The binder covers a surface of 23S rRNA (Cytidine1920-2'-O)/16S rRNA (Cytidine1409-2'-O)-methyltransferase that is built mostly from loops, with contributions from helices and strands. Glycine-rich segments, aromatic side chains and charged residues all face the 64-residue minibinder.

Target sequence: MRLDQLLVSQGLASSRTRAQRLIRHGRVSLANAQQTLGKPSEKWPEDTRFEVAPDPEERYVSRAGLKLEAVLTALELRLDGLNILDVGQSTGGFSDCALQAGARHVVGIEVGHGQLDARLRRDPRITCLEGINARAMRNEPSLQAALSEHPVDLAVMDVSFISQTLILPELAALLPANGRLISLVKPQFELTANALDKRGVVRDPANYPRVEARLRETCQSLGLTVQHWQASPITGGDGNREFLLYALKTDPHTSA

Starting binder sequence: MNFYEVLFKFFYKYPEEVARMSHDDSIKMMVDFAAENGFEFTEDDLYEIIDEDDLRRALGYVMR

The predicted pose of the binder on its target:
Amino acid sequence: MRLDQLLVSQGLASSRTRAQRLIRHGRVSLANAQQTLGKPSEKWPEDTRFEVAPDPEERYVSRAGLKLEAVLTALELRLDGLNILDVGQSTGGFSDCALQAGARHVVGIEVGHGQLDARLRRDPRITCLEGINARAMRNEPSLQAALSEHPVDLAVMDVSFISQTLILPELAALLPANGRLISLVKPQFELTANALDKRGVVRDPANYPRVEARLRETCQSLGLTVQHWQASPITGGDGNREFLLYALKTDPHTSA
Amino acid sequence: MNFYEVLFKFFYKYPEEVARMSHDDSIKMMVDFAAENGFEFTEDDLYEIIDEDDLRRALGYVMR
């Protein structure tokens, strides 16, 4: 069996993607051996014992956490005592980062089932709401109940394969006045197919400012003012550049 | 047709299979399906392009 598959089947890595990174970062060895193993595809007997050393780049349950961290660092934001809404929770990279940054509670929304990392699922600071489509979430009774118990201070969003403009109206409706949003922007999902090459990579970098302008306009129409925009420190696995936005929901009573 | 359009075809064609399969088995099946649609990816390529989070999000939107 391949080394990367064995790490997952033995519970030493949470996914093959993570296993491949641990191997390439020199964190994997045979048990009681000093020499690291460098080839994810190398085949071993299924009963082979391996050891995995800690990797600082894998400090969150997924690398998505590093993308959120970049914004928190740039804005010098601490989340101490804040209630977080995590839209597109998935394995929990944003949730994990928010908790490590001091968040009081995370309410996570995921359209799928069973995706949240086991450590986070056991964390009493997390409420995990599965089977909720973010495009139609504002009136979901389980979400309303969770947000009544844990009123949102900051929403964090990581969605794929659809435009976030389909989700922003729902999210804006859930945020209170002066509520905040950090969203991961994936330009390949904000553009039409003709702007992408055959592999789904954005053809023309001139589209990046156009995506930014459209998202700023959409946010503004929903009472969300984008106050910060930055490139992600990590490209998508497909090779696309990604960005992060930070927005504040304006209080309509202060505009009078 | 770009690869993301091929990927959505895959989910629409095999939603129940992908919902029951491991991420690893879905990747293997996608290698074959992508090849039928003009994309010659290895499993390692697809693990890099599509992580488990992205795959499961797409499935959830298709199976509505």
């Amino acid at each position: 069996m391949r080394l990367d598959q064995l790490l997952v089947s033995q519970g030493l890595a949470s996914s093959r993607t993570r296993a491949q990174r641990l191997i390439r970062h020199g964190r994997v060895s045979l048990a009681n051996a000093q020499q690291t193993l460098g080839k994810p595809s190398e085949k071993w007997p299924e009963d082979t014992r391996f050891e995995v050393a800690p990797d600082p780049e894998e400090r969150y349950v997924s690398r998505a956490g590093l993308k959120l961290e970049a914004v928190l660092t740039a804005l010098e934001l601490r989340l101490d005592g804040l209630n977080i809404l995590d839209v597109g929770q998935s394995t929990g990279g944003f949730s994990d980062c928010a908790l490590q940054a001091g968040a009081r509670h995370v309410v996570g929304i995921e359209v799928g089932h069973g995706q949240l990392d086991a450590r986070l699922r056991r964390d009493p600071r997390i409420t995990c709401l599965e089977g909720i489509n973010a495009r139609a979430m504002r009136n979901e009774p389980s979400l309303q109940a969770a947000l009544s118990e844990h009123p949102v201070d900051l929403a964090v969003m990581d969605v794929s394969f659809i435009s976030q403009t389909l989700i922003l109206p729902e999210l804006a409706a859930l945020l209170p006045a002066n509520g905040r949003l950090i969203s991961l922007v994936k330009p390949q999902f904000e553009l039409t197919a003709n702007a992408l090459d055959k592999r789904g990579v954005v053809r023309d970098p001139a589209n990046y400012p156009r995506v930014e302008a459209r998202l700023r306009e959409t946010c503004q129409s929903l009472g969300l003012t984008v106050q910060h925009w930055q490139a992600s420190p990590i490209t998508g696995g497909d090779g696309n550049r990604e960005f992060l936005l930070y927005a504040l929901k304006t209080d309509p009573h202060t505009s009078a | 047709m770009n690869f993301y359009e091929v990927l959505f075809k895959f989910f629409y064609k095999y939603p129940e299979e992908v919902a029951r399969m491991s991420h690893d088995d879905s990747i293997k099946m996608m290698v074959d399906f992508a090849a039928e649609n003009g994309f010659e990816f290895t499993e390692d390529d697809l693990y890099e392009i599509i992580d488990e989070d992205d795959l499961r999000r797409a499935l959830g939107y298709v199976m509505r």

All structures and binding outcomes here come from computational prediction and were not measured. Each candidate carries one replacement and is compared with the template, the best design up to that point.

## Candidate 1: R57M

R57M is predicted to be harmless. In binder helix 5, R57 forms a salt bridge with target D158 and hydrogen bonds to the backbone of target G88 and D158, but lies near the positive target K186. Methionine instead rests against target G88, V159 and S160. New packing and reduced repulsion may offset the lost polar bonds. The template stays unchanged.

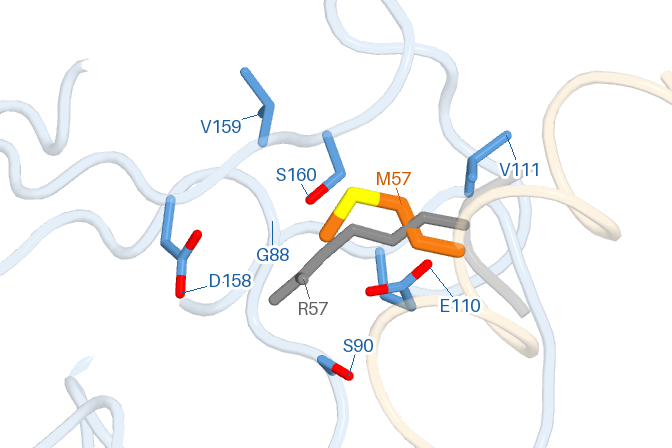
R57M near target G88, D158, V159 and S160, with the old side chain gray, the new one orange and target residues blue. Each close-up shows one of several predicted models, with close polar atoms joined by dashes; some don't hold up in repeat predictions, and the text doesn't count them.

## Candidate 2: G60A

G60A leaves predicted binding about the same and is not retained. The helix 5 glycine only grazes target V111, whereas alanine sets its methyl group against it. There appears to be room for a small side chain, with little to gain.

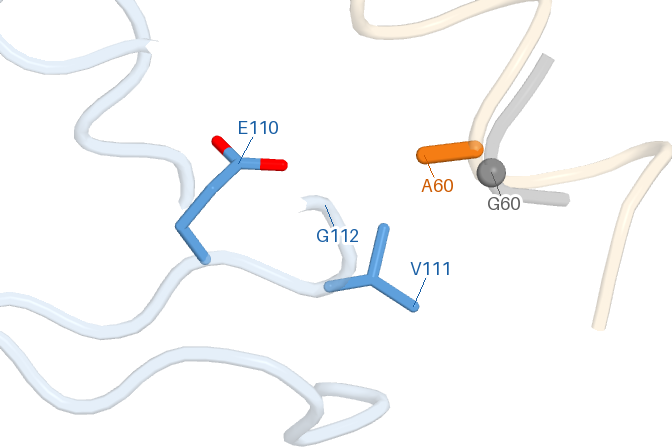
G60A beside target E110, V111 and G112.

## Candidate 3: D24P

With D24P, predicted binding is far weaker. Binder D24, in helix 3, lies against target R16, while the proline variant cannot be placed reliably on the target. Proline removes a negative charge near that arginine and constrains the backbone, and either could contribute. Aspartate stays.

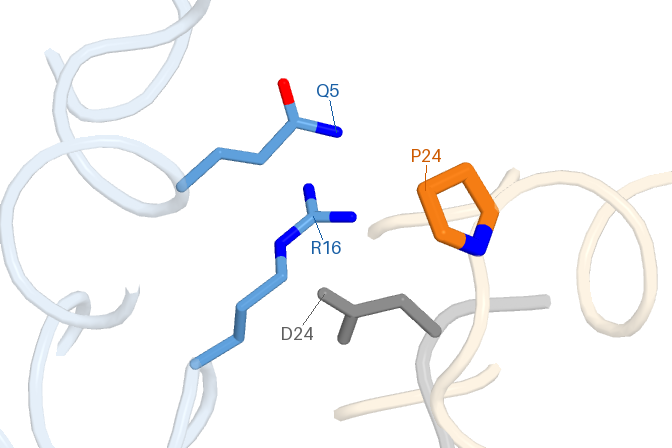
D24P laid onto the earlier design's pose, near target Q5 and R16.

## Candidate 4: I49L

I49L matches the template in silico and is set aside. Both side chains reach from binder helix 4 to target D238, suggesting that this contact tolerates a change in branching at the same nonpolar bulk.

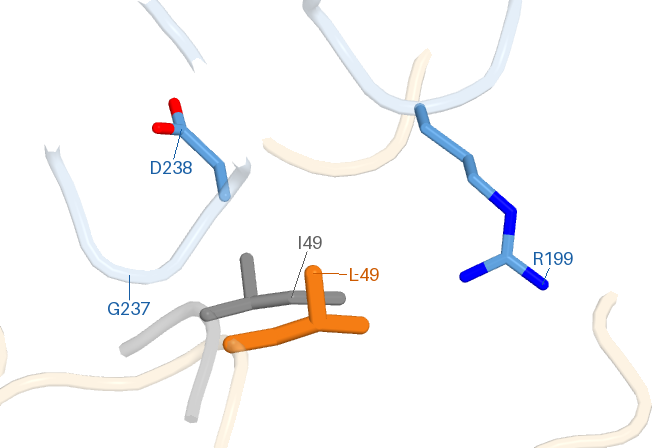
I49L beside target R199, G237 and D238.

## Candidate 5: R64P

R64P is predicted to be harmless, and the template is kept. The binder's terminal arginine only brushes target N133, and proline makes no lasting contact. With no helix to disrupt, there is probably little to lose.

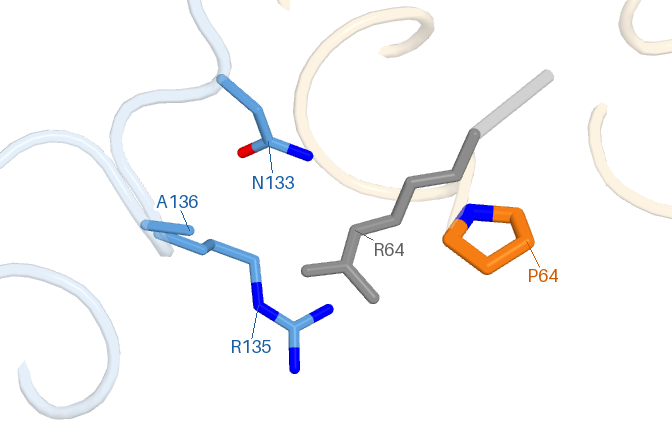
R64P near target N133, R135 and A136.

## Candidate 6: D53S

D53S strengthens predicted binding and enters the template. In binder helix 5, aspartate hydrogen bonds to target S90 and T91. Serine keeps the S90 bond and touches target Q115. Nearby, binder R56 gains a bond to the backbone of target G114, while binder R57 gains one to target S160 and loses its salt bridge with target D158. A small, neutral side chain may let the helix settle more favorably against these loops.

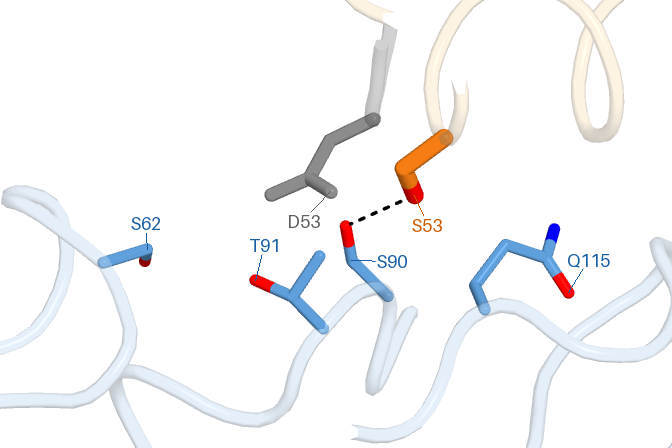
D53S among target S90, T91 and Q115.

## Candidate 7: S53R

S53R underperforms the new template in silico, so serine remains. Arginine touches target T91 and hydrogen bonds with target Q115, but gives up the bond to target S90. Binder R56 also loses its packing against target G114, suggesting that the long side chain displaces its neighbors.

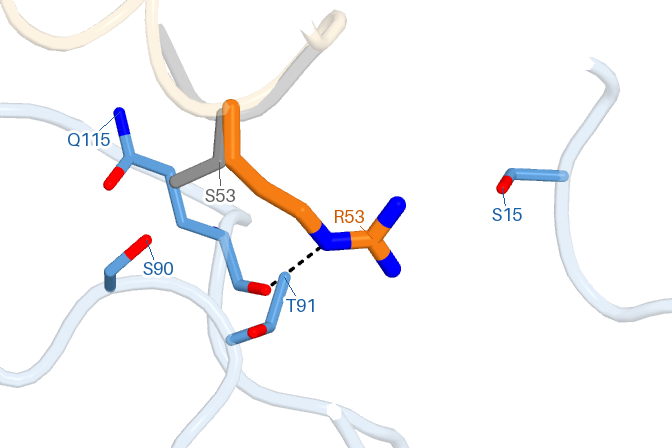
S53R among target S90, T91 and Q115.

## Candidate 8: R64Q

Predicted binding is far stronger with R64Q, which joins D53S in the template. The terminal arginine has no stable partner in this background, whereas glutamine lies against target N133 and hydrogen bonds to it. A neutral amide may suit this site in a way that arginine and proline do not. Some packing is lost elsewhere, however, and the contacts only partly explain so large a gain.

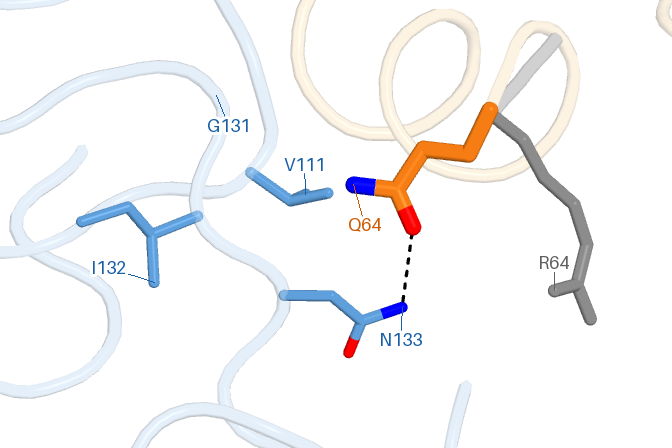
R64Q beside target G131, I132 and N133.

## Candidate 9: L7V

L7V is predicted to be very harmful and is rejected. Leucine in binder helix 1 only just reaches target F161, and valine has no consistent target contact. That small loss does not explain the outcome. The shorter, beta-branched valine may disturb the helix or the binder's internal packing.

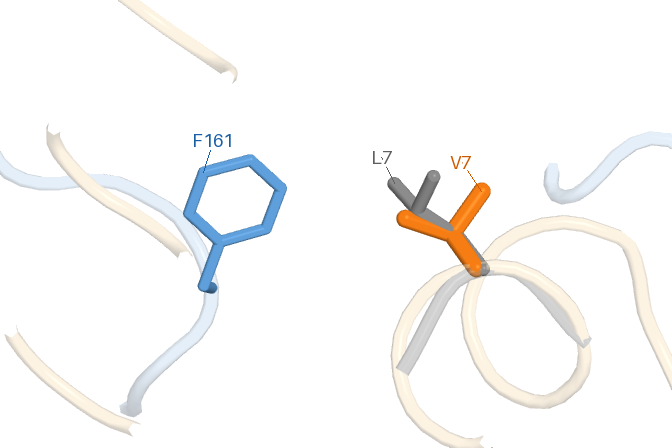
L7V near target F161.

## Candidate 10: Y4D

Y4D underperforms by a wide margin in silico. The helix 1 tyrosine nestles among target F161, F189, G200 and D238, and hydrogen bonds to D238. The variant yields no dependable binding arrangement. Aspartate presumably cannot fill this aromatic site and may be repelled by target D238. Tyrosine is kept.

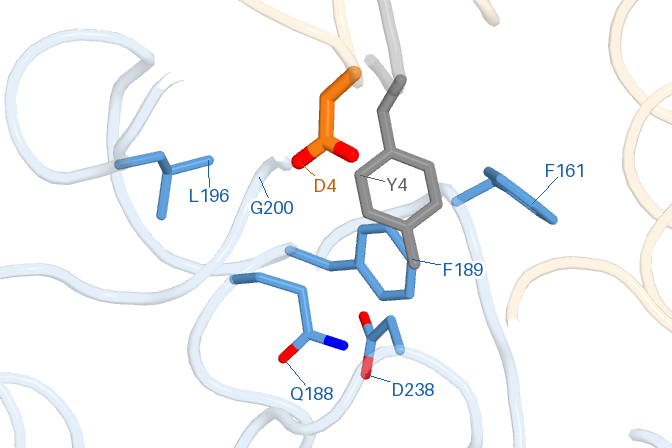
Y4D among target F161, F189, G200 and D238.

## Candidate 11: F39L

F39L is predicted to be helpful and is carried forward with D53S/R64Q. Both side chains lie against target K198 from a binder loop. Elsewhere, binder D45 gains a salt bridge with target R199, and binder R57 meets target E110. The smaller hydrophobic residue may allow a better overall fit.

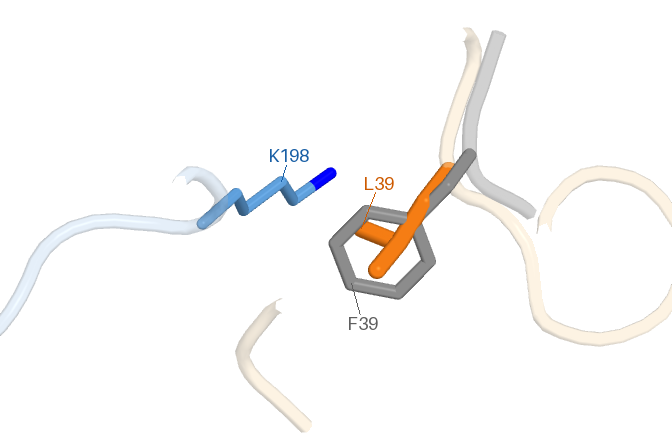
F39L beside target K198.

## Candidate 12: D45Y

D45Y weakens predicted binding and is dropped. Tyrosine in binder helix 4 still touches and hydrogen bonds to target R199, but cannot form aspartate's salt bridge. Binder Y4 also loses packing against target D238. The charge pair appears to be worth more than the added aromatic surface.

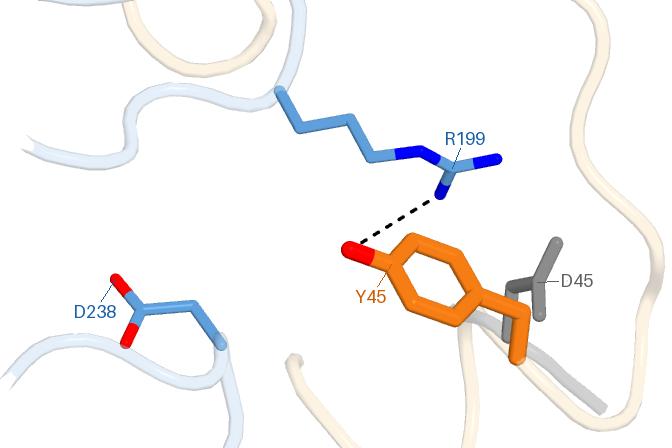
D45Y near target R199 and D238.

## Candidate 13: G60V

G60V is predicted to be harmful, so glycine stays. Valine presses against target V111, which glycine only skims, while binder S53 loses its hydrogen bonding to target Q115 and binder R57 its packing against target E110. Since alanine is tolerated in the starting design, valine's bulk or branching may be what shifts helix 5.

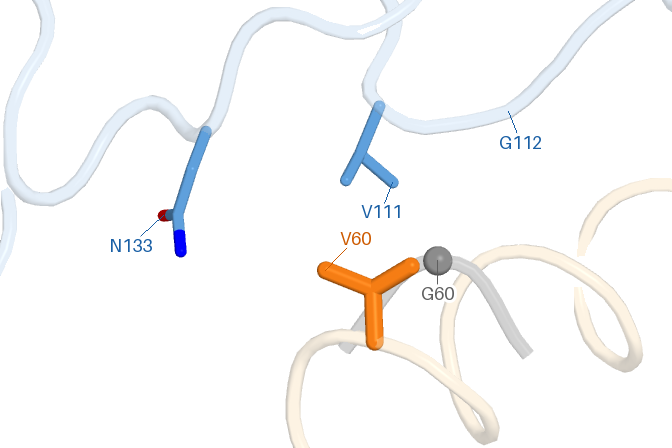
G60V beside target V111, G112 and N133.

## Candidate 14: L39Q

L39Q underperforms in silico, and leucine is retained. Both residues touch target K198, so the contacts do not explain the difference. A nonpolar side chain may better suit the lysine's hydrocarbon stem or the binder's own fold.

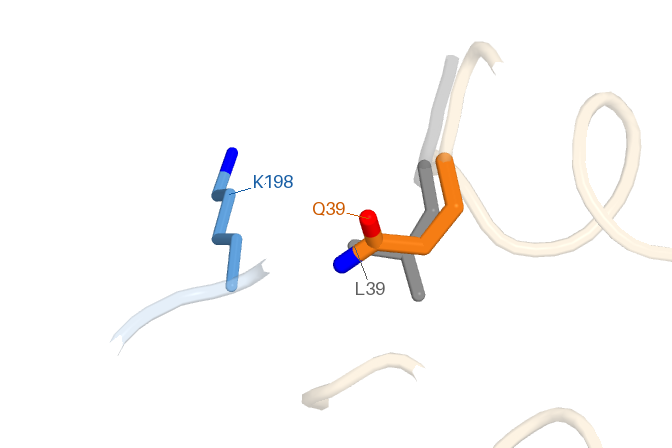
L39Q beside target K198.

## Candidate 15: R56H

Predicted binding is weaker with R56H, which is not kept. Arginine in binder helix 5 spans target G114 and Q115, while histidine reaches only Q115. Binder S53 also loses a hydrogen bond to that glutamine. The shorter ring probably covers this loop less well.

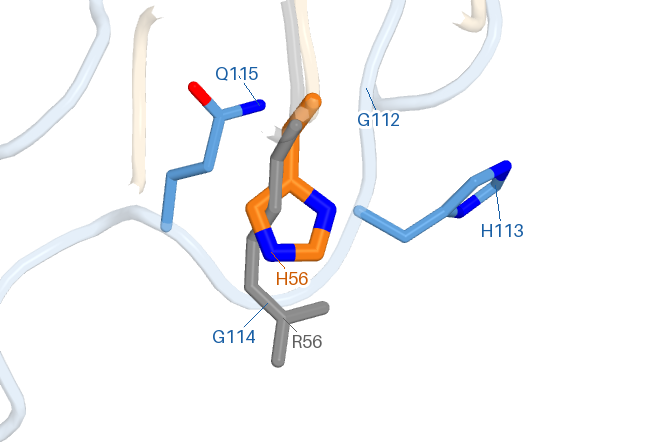
R56H along target G112, H113, G114 and Q115.

## Candidate 16: E48D

E48D makes no appreciable difference to predicted binding, leaving the template as it is. Either acid in binder helix 4 forms a salt bridge with target R24, so the pairing seems to tolerate a shorter side chain.

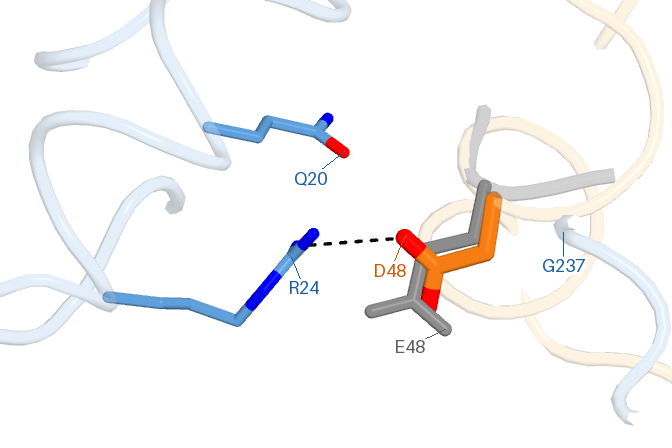
E48D near target Q20, R24 and G237.

## Candidate 17: R56E

R56E is predicted to be harmful, and arginine remains. Glutamate leaves target G114 and Q115 to touch target G112 and bond to the backbone of target H113. As with histidine, binder S53 loses a bond to target Q115 and binder Y61 loses contact with target F161. Arginine may therefore help position the whole helix.

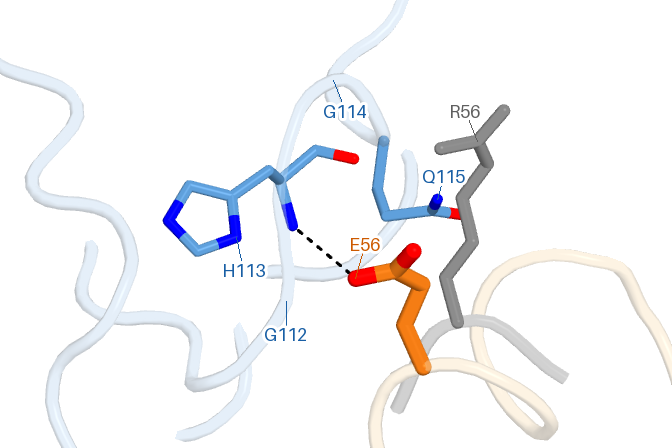
R56E along target G112, H113, G114 and Q115.

## Candidate 18: E5R

E5R performs on a par with the template in silico and is not adopted. Both residues in binder helix 1 make only glancing contact with target A193, which probably explains why reversing the charge matters little.

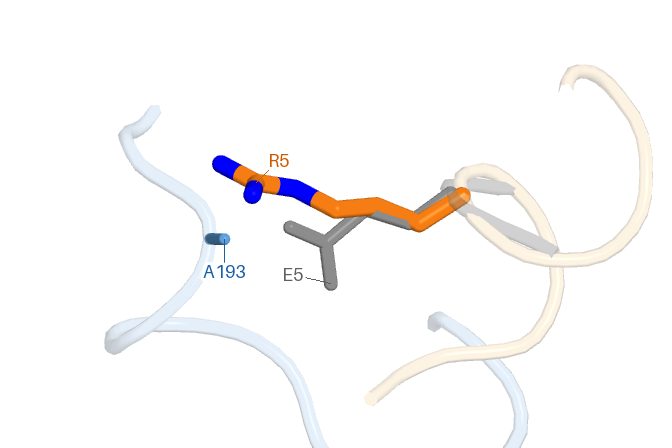
E5R near target A193.

## Best design

The best design carries F39L/D53S/R64Q. Its interface is modelled with confidence, and its predicted binding is far stronger than that of the starting binder.

Final binder sequence: MNFYEVLFKFFYKYPEEVARMSHDDSIKMMVDFAAENGLEFTEDDLYEIIDESDLRRALGYVMQ

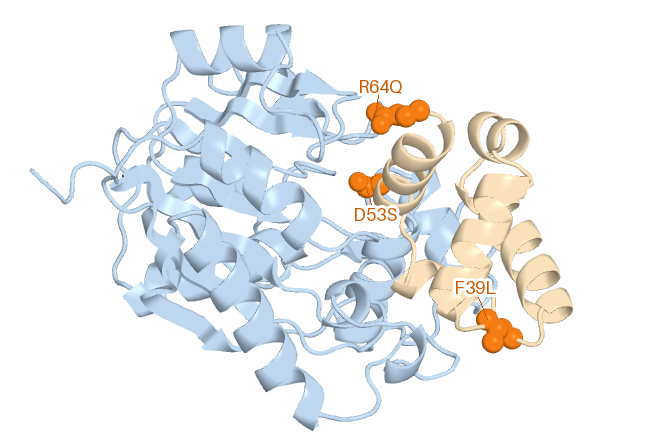
The final complex, with the target pale blue, the binder pale orange and the F39L/D53S/R64Q side chains as orange spheres.

## What the predictions favor

The predictions favor hydrophobic coverage of target F161, supplied by binder Y4, F8, I50 and Y61, with Y4 also bonding to target D238. Binder acids D24, D44, D45 and E48 pair with target R16, R2, R199 and R24, respectively. Beside target K198, leucine at binder position 39 fares better than phenylalanine or glutamine.

Along binder helix 5, the favored pattern is a small hydrogen-bonding serine at 53, a long arginine at 56 and little bulk at 60. Binder R57 is extensively engaged, although methionine does as well in the starting design. Glutamine is preferred at binder position 64, where its partner in the final model is the backbone of target G131 rather than N133.

Binder replacements to avoid most are Y4D, L7V and D24P, with L7V showing that a residue can matter despite little target contact. The predictions also disfavor tyrosine at 45, arginine at 53, histidine or glutamate at 56, and valine at 60.